Interviewer: The target is a Complex 1 LYR protein domain-containing protein from Agaricomycetes: MATRETRLRAISLYKELHRLGREYPDPAYNFHKKLRGLFEKNRNLSDPQEIEKAIKLGEYIRNETLALYSLRKYRYLKRMYPQDSLSDPPL

The starting minibinder is: GPPPGPPALEDFSDEELARLLSRAIAAVEEAAESRGDSPRIRRLLQRLRDLKRQAERGEVDPEDVETALFEAIDLAFQ

Structure prediction before any mutation:
């Protein structure tokens, strides 16, 4: 049986992932559809170990998506300010 | 005070890319432990480890890291 705390964690994570998906760089990927499918598949879990694994998977998606966004922002800014604001000197 | 310029970047030096790749490797390894090994997971781990070695040599292309991160996200949705 899922605890109230675990249910609140899952809801908060879903909202966070949904917000992140609005900025996903490939619109054809349809991040929000995949997110809904993942949470719908997991909504009927009752085993606490399986629920925790599902939450950790969502946290993994959040962390990797945030890393992707940070790297893309860095690359964009490097193109906009190429020589004096970034770490690599030209050869 | 000085006028605000462009926002300060967190530098993604080769060292930061290597740390990012180490965290991604650990996350995929944990997923493999809990969901079972697969050829897709093995290929992704091989690629992430190769990219980390390239970063340690200062030779990594950030676009290749980005492509691998897209794959890591997609694998999680499977």
């Amino acid at each position: 049986m899922a605890t109230r705390e675990t249910r609140l964690r899952a809801i908060s994570l879903y909202k966070e992932l949904h917000r992140l998906g609005r900025e996903y760089p490939d619109p054809a990927y349809n991040f929000h559809k995949k997110l809904r499918g993942l949470f719908e598949k997991n909504r009927n879990l009752s085993d606490p170990q399986e629920i925790e694994k599902a939450i950790k998977l969502g946290e993994y998606i959040r962390n990797e998506t945030l890393a992707l966004y940070s790297l893309r922002k860095y690359r964009y800014l490097k193109r906009m300010y190429p020589q004096d604001s970034l770490s690599d000197p030209p050869l | 005070g000085p006028p605000p310029g462009p926002p300060a970047l967190e530098d993604f030096s080769d060292e930061e890319l290597a740390r990012l790749l180490s965290r991604a490797i650990a996350a995929v390894e944990e997923a493999a432990e809990s969901r079972g090994d697969s050829p897709r997971i093995r290929r992704l781990l091989q690629r992430l480890r190769d990219l980390k070695r390239q970063a340690e040599r200062g030779e990594v292309d950030p676009e290749d890291v980005e492509t691998a991160l897209f794959e890591a996200i997609d694998l999680a949705f499977q």

Where do they meet?

Designer: Binder helix 3 lies along the target's helical stretch from Y60 to R75 and reaches Y24, Y29 and F31. Helix 1 and the opening loop also make contact. All structures and binding effects here are computed and would need experimental confirmation.

Interviewer: The first round mutates the binder from I to G at position 73, where isoleucine rests against target Y24, E64, T65 and L68. What's the verdict?

Designer: Much weaker predicted binding, so the start remains the working design. Glycine makes no steady contact, and the pose shifts. It probably leaves a cavity and loosens helix 3.

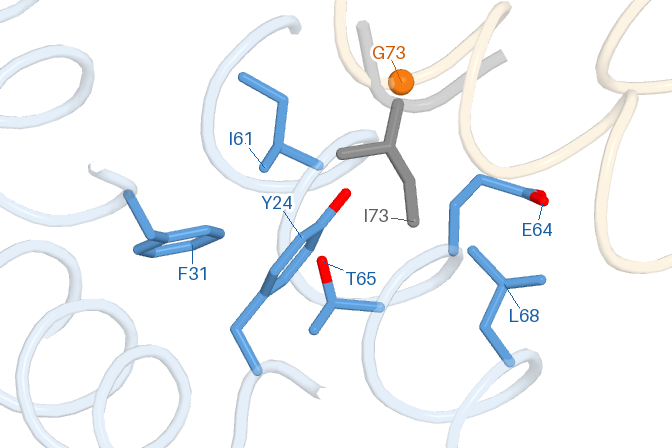
I to G at position 73 beside target Y24, E64, T65 and L68, with the old side chain gray, the new orange and target residues blue. The close-ups each come from a single predicted structure, whose polar contacts are dashed; only those that persist from model to model count as bonds in the text.

Interviewer: Next come E to R at position 63, which touches target R75, and D to E at 74, which hydrogen-bonds to target Y29. More or less avid?

Designer: Far less, by prediction, with no reliable placement of the binder. Arginine might repel R75, and glutamate might overshoot Y29, but their effects can't be separated.

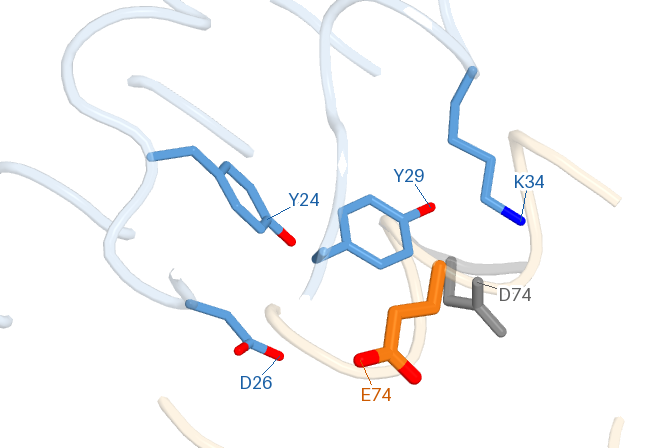
D to E at position 74, near target Y24, Y29 and K34.

Interviewer: Would you expect A to S at position 27 and A to I at 76 to help? Both alanines touch target Y60, and the second also meets I61.

Designer: Predicted engagement seems unaffected, so neither stays. The contacts persist and isoleucine adds target L57, suggesting room there but no net benefit from this pair.

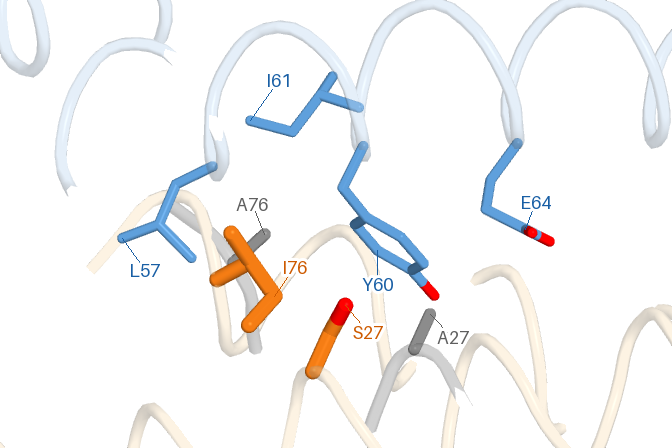
A to I at position 76 and A to S at 27, with target L57, Y60 and I61.

Interviewer: And the verdict on A to S at position 24 in helix 1, where alanine just grazes target E64?

Designer: Favorable: stronger predicted binding, and this becomes the working design. Serine hydrogen-bonds to E64, probably helping because its hydroxyl gives the carboxylate a partner that a methyl cannot.

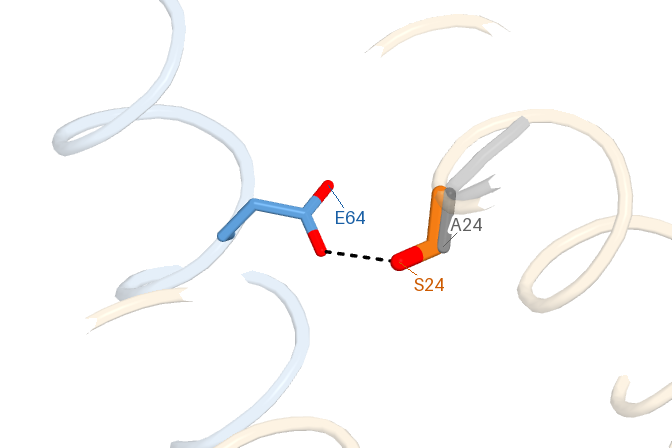
A to S at position 24, beside target E64.

Interviewer: Binder E63 now forms a salt bridge with target R75. Is E to I at position 63 more or less avid?

Designer: Less, in the prediction, so it's dropped. Isoleucine still touches R75 but loses the bridge. A nonpolar, branched side chain may suit this charged neighbor poorly.

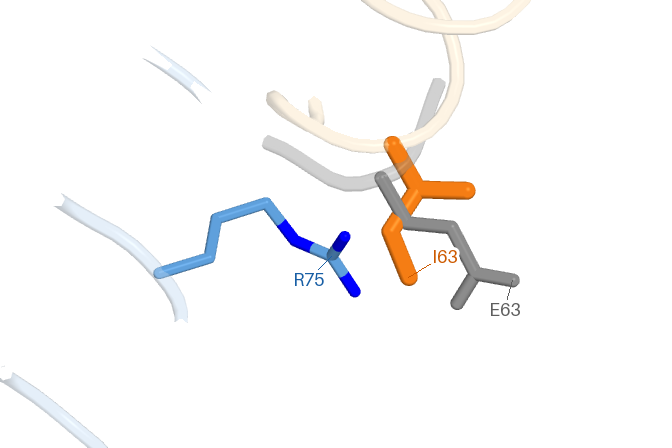
E to I at position 63, beside target R75.

Interviewer: Would E to L at position 66 help? That helix 3 glutamate lies against target L68 and forms salt bridges with R72 and R75.

Designer: No, it should hinder engagement severely, and no dependable pose emerges. Leucine can't offset either arginine's charge, which likely removes an anchor.

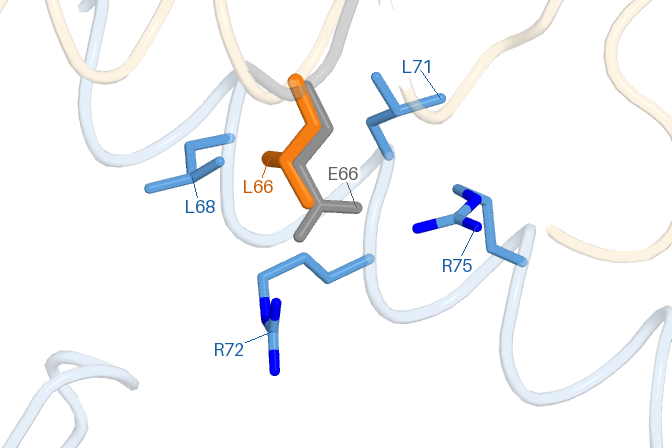
E to L at position 66, laid onto the earlier pose, with target L68, R72 and R75.

Interviewer: What about A to V at position 27, against target Y60, together with E to Q at 63, which bridges to target R75?

Designer: Stronger predicted binding, and both join the working design. Valine sits against Y60, while glutamine touches R75 without the bridge. Binder R23 gains a salt bridge to target E64, and binder S24 a hydrogen bond to Y60. Helix 1 may be seated better, though neither mutation can take sole credit.

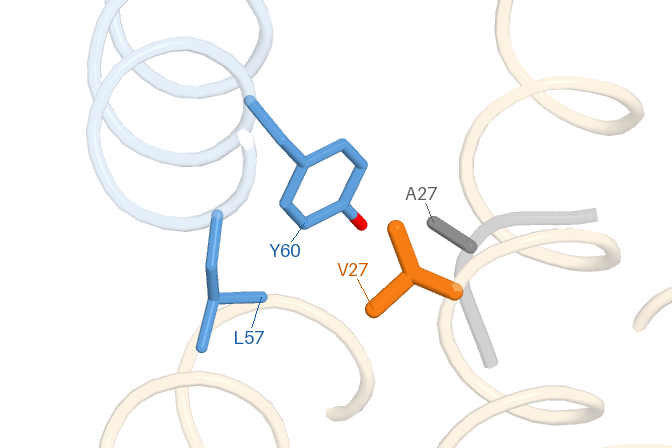
A to V at position 27, with the old binder laid onto the new pose, near target L57 and Y60.

Interviewer: Take P to G at position 6, a loop contact with target Y81, and L to V at 69, against target E64 and L68. More or less avid?

Designer: About equally avid in the model, so neither is kept. Glycine lets go of Y81, while valine retains both partners. That loop contact looks dispensable.

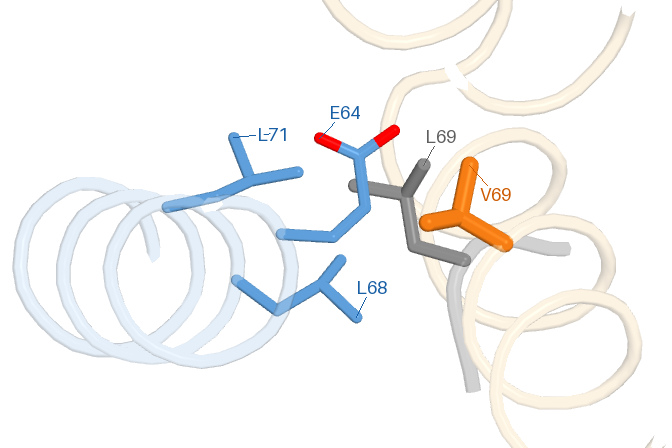
L to V at position 69, with target E64, L68 and L71.

Interviewer: Would F to L at position 77 help? The ring nestles among target F31, K34, L35, L38 and I61.

Designer: Predicted engagement is essentially unchanged, so phenylalanine stays. Leucine loses L35 and L38 but picks up target Y29. This largely hydrophobic pocket apparently doesn't require a ring.

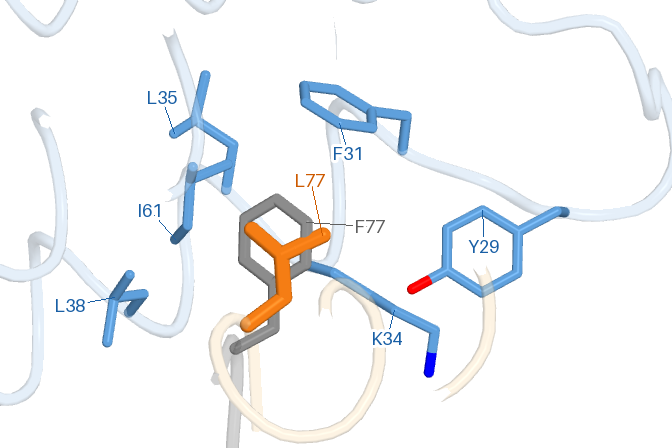
F to L at position 77, among target Y29, F31, K34, L35, L38 and I61.

Interviewer: What's the verdict on D to I at position 74? Aspartate hydrogen-bonds to target Y29 and now also bridges to K34.

Designer: Unfavorable: weaker predicted binding. Isoleucine still leans on Y29, but it can make neither polar interaction, which probably explains the loss.

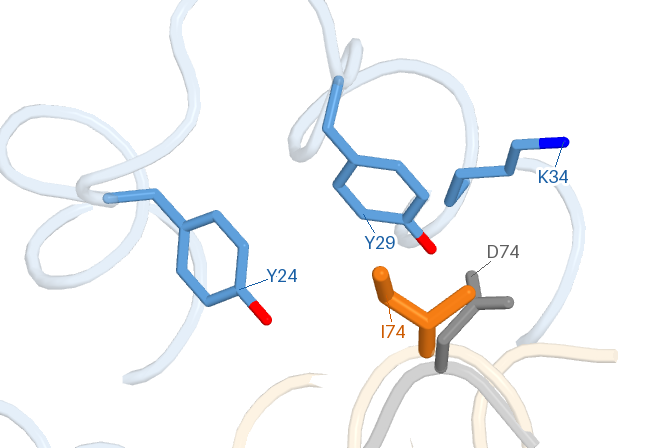
D to I at position 74, with target Y24, Y29 and K34.

Interviewer: How avid is E to V at position 66, replacing the partner of target R72 and R75?

Designer: Far less avid, by prediction. Valine only brushes target L68, the pose moves, and binder S24 loses its bond to target E64. As with leucine, the missing charge is the likely cause.

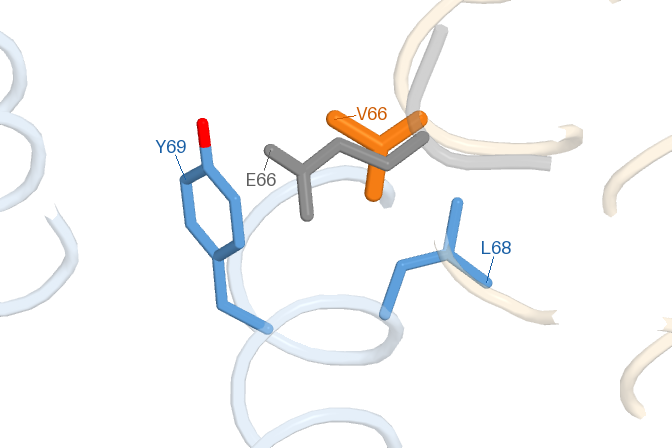
E to V at position 66, with the old binder laid onto the new pose, near target L68 and Y69.

Interviewer: Would Q back to E at position 63, beside target R75, help alongside F to M at 77, in the target's F31 pocket?

Designer: No real change is expected, so neither is adopted. Glutamate restores the salt bridge, and methionine keeps the pocket contacts except L38. Unless the effects cancel, that bridge matters little.

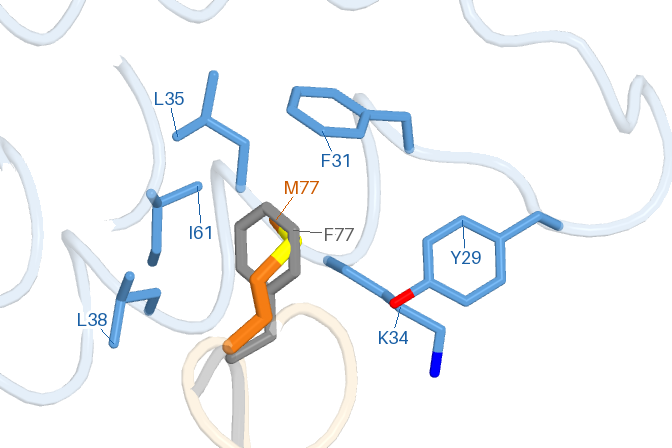
F to M at position 77, among target F31, K34, L35, L38 and I61.

Interviewer: What's the verdict on L to V at position 9, where the loop touches target Y74 and L77?

Designer: Indifferent: predicted binding holds steady, and leucine remains. The shorter valine reaches only Y74, so the L77 contact seems minor.

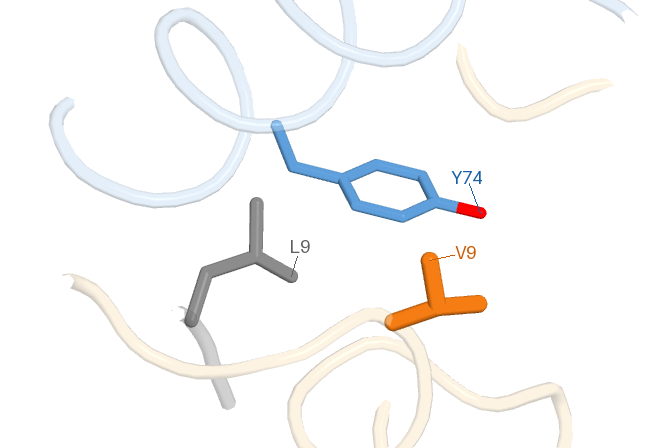
L to V at position 9, with the old binder laid onto the new pose, beside target Y74.

Interviewer: This round pairs F to P at position 12, against target S70, L71 and Y74, with I to L at 73, against target E64, T65 and L68. More or less avid?

Designer: Less avid, as modelled. Proline loses S70, and leucine trades isoleucine's partners for target I61. Either a constrained loop or a poorer fit at 73 could be responsible.

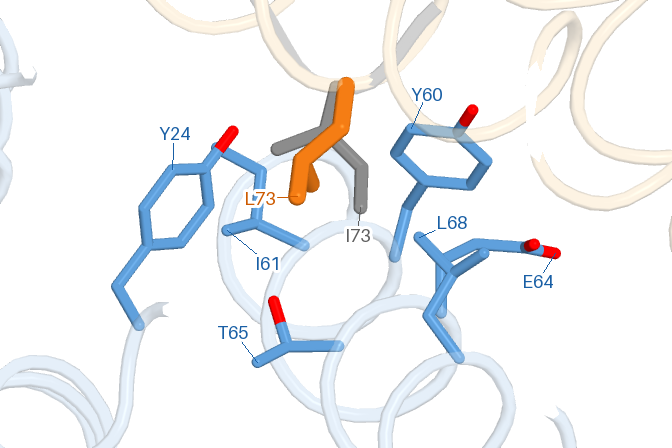
I to L at position 73, with target I61, E64, T65 and L68.

Interviewer: Would F to M at position 12 help, on that same target patch of S70, L71 and Y74?

Designer: Engagement looks unaffected in the prediction, so it isn't carried forward. Methionine keeps those contacts, suggesting a flexible hydrophobic chain can stand in for the ring.

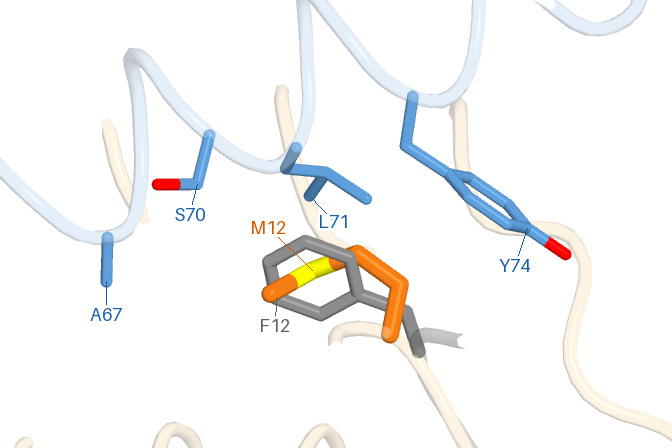
F to M at position 12, with target S70, L71 and Y74.

Interviewer: And the verdict on P to V at position 6, which rests on target Y81?

Designer: No real change in predicted binding, and proline stays. Valine touches target L77 instead, again suggesting a permissive position.

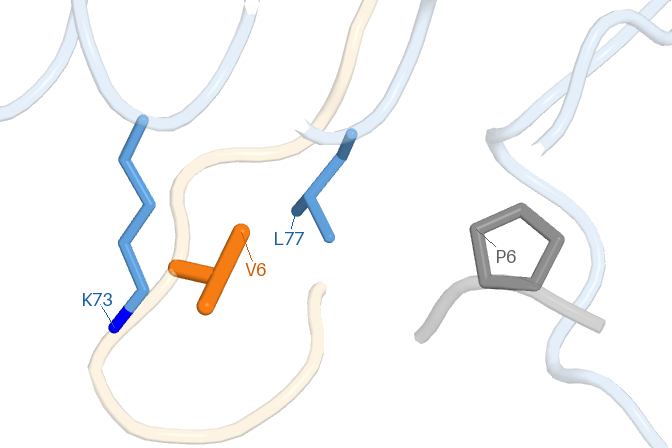
P to V at position 6, with the old binder laid onto the new pose, near target K73 and L77.

Interviewer: Binder S24 hydrogen-bonds to target Y60 and E64. Is S to N at position 24 more or less avid?

Designer: Comparable, by prediction, so serine is retained. Asparagine makes both bonds, so its amide can apparently do the hydroxyl's job.

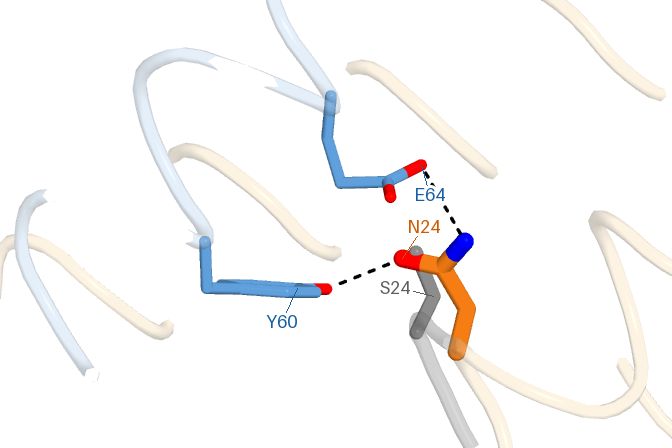
S to N at position 24, with target Y60 and E64.

Interviewer: Would D to M at position 74 and A to L at 76 help? Aspartate bonds to target Y29 and K34, while alanine touches target L57, Y60 and I61.

Designer: No, they should hinder engagement greatly. Methionine touches Y29 without either polar bond. Leucine keeps alanine's partners, but binder S24 loses Y60. Lost polar bonds and crowding could both contribute.

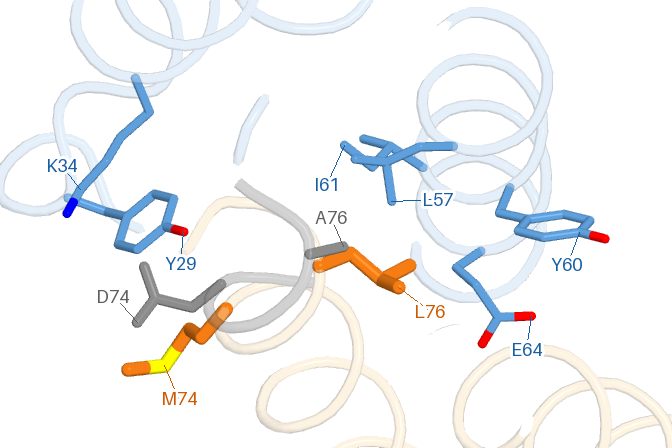
A to L at position 76 and D to M at 74, with target Y29, K34, L57, Y60 and I61.

Interviewer: Which design comes out best overall?

Designer: The one with A to S at 24, A to V at 27 and E to Q at 63. It has a confidently modelled interface and far better predicted binding than the start: GPPPGPPALEDFSDEELARLLSRSIAVVEEAAESRGDSPRIRRLLQRLRDLKRQAERGEVDPQDVETALFEAIDLAFQ

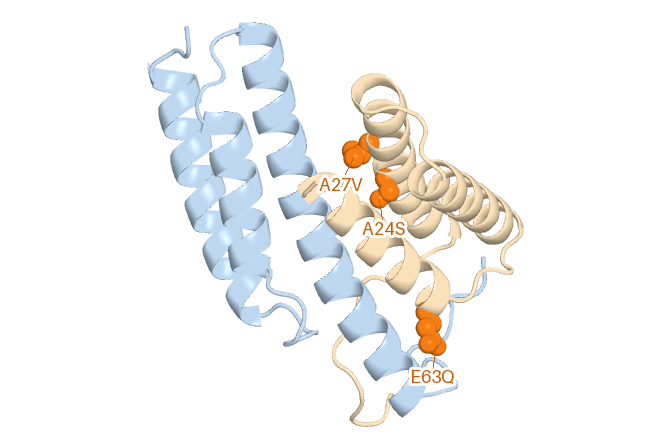
The final complex, with the target pale blue, the binder pale orange and side chains that differ from the start as orange spheres.

Interviewer: What does this target want from a binder?

Designer: The predictions favor hydrophobic packing secured by well-placed polar groups. On binder helix 3, that means glutamate at 66 for target R72 and R75, isoleucine at 73 against target E64, T65 and L68, and aspartate at 74 for target Y29 and K34. Binder position 77 accepts several sizeable hydrophobic residues in the target's F31 pocket.

On helix 1, they favor serine or asparagine at 24 to bond with target Y60 and E64. Valine at 27 and glutamine at 63 are favored as a pair. The binder's opening loop is more forgiving, accepting valine at 6 or 9 and methionine at 12.

They argue against nonpolar replacements at binder positions 63, 66 and 74, and against glycine at 73. Arginine at 63, glutamate at 74, proline at 12 and leucine at 73 or 76 also deserve caution, though each appears only alongside another mutation.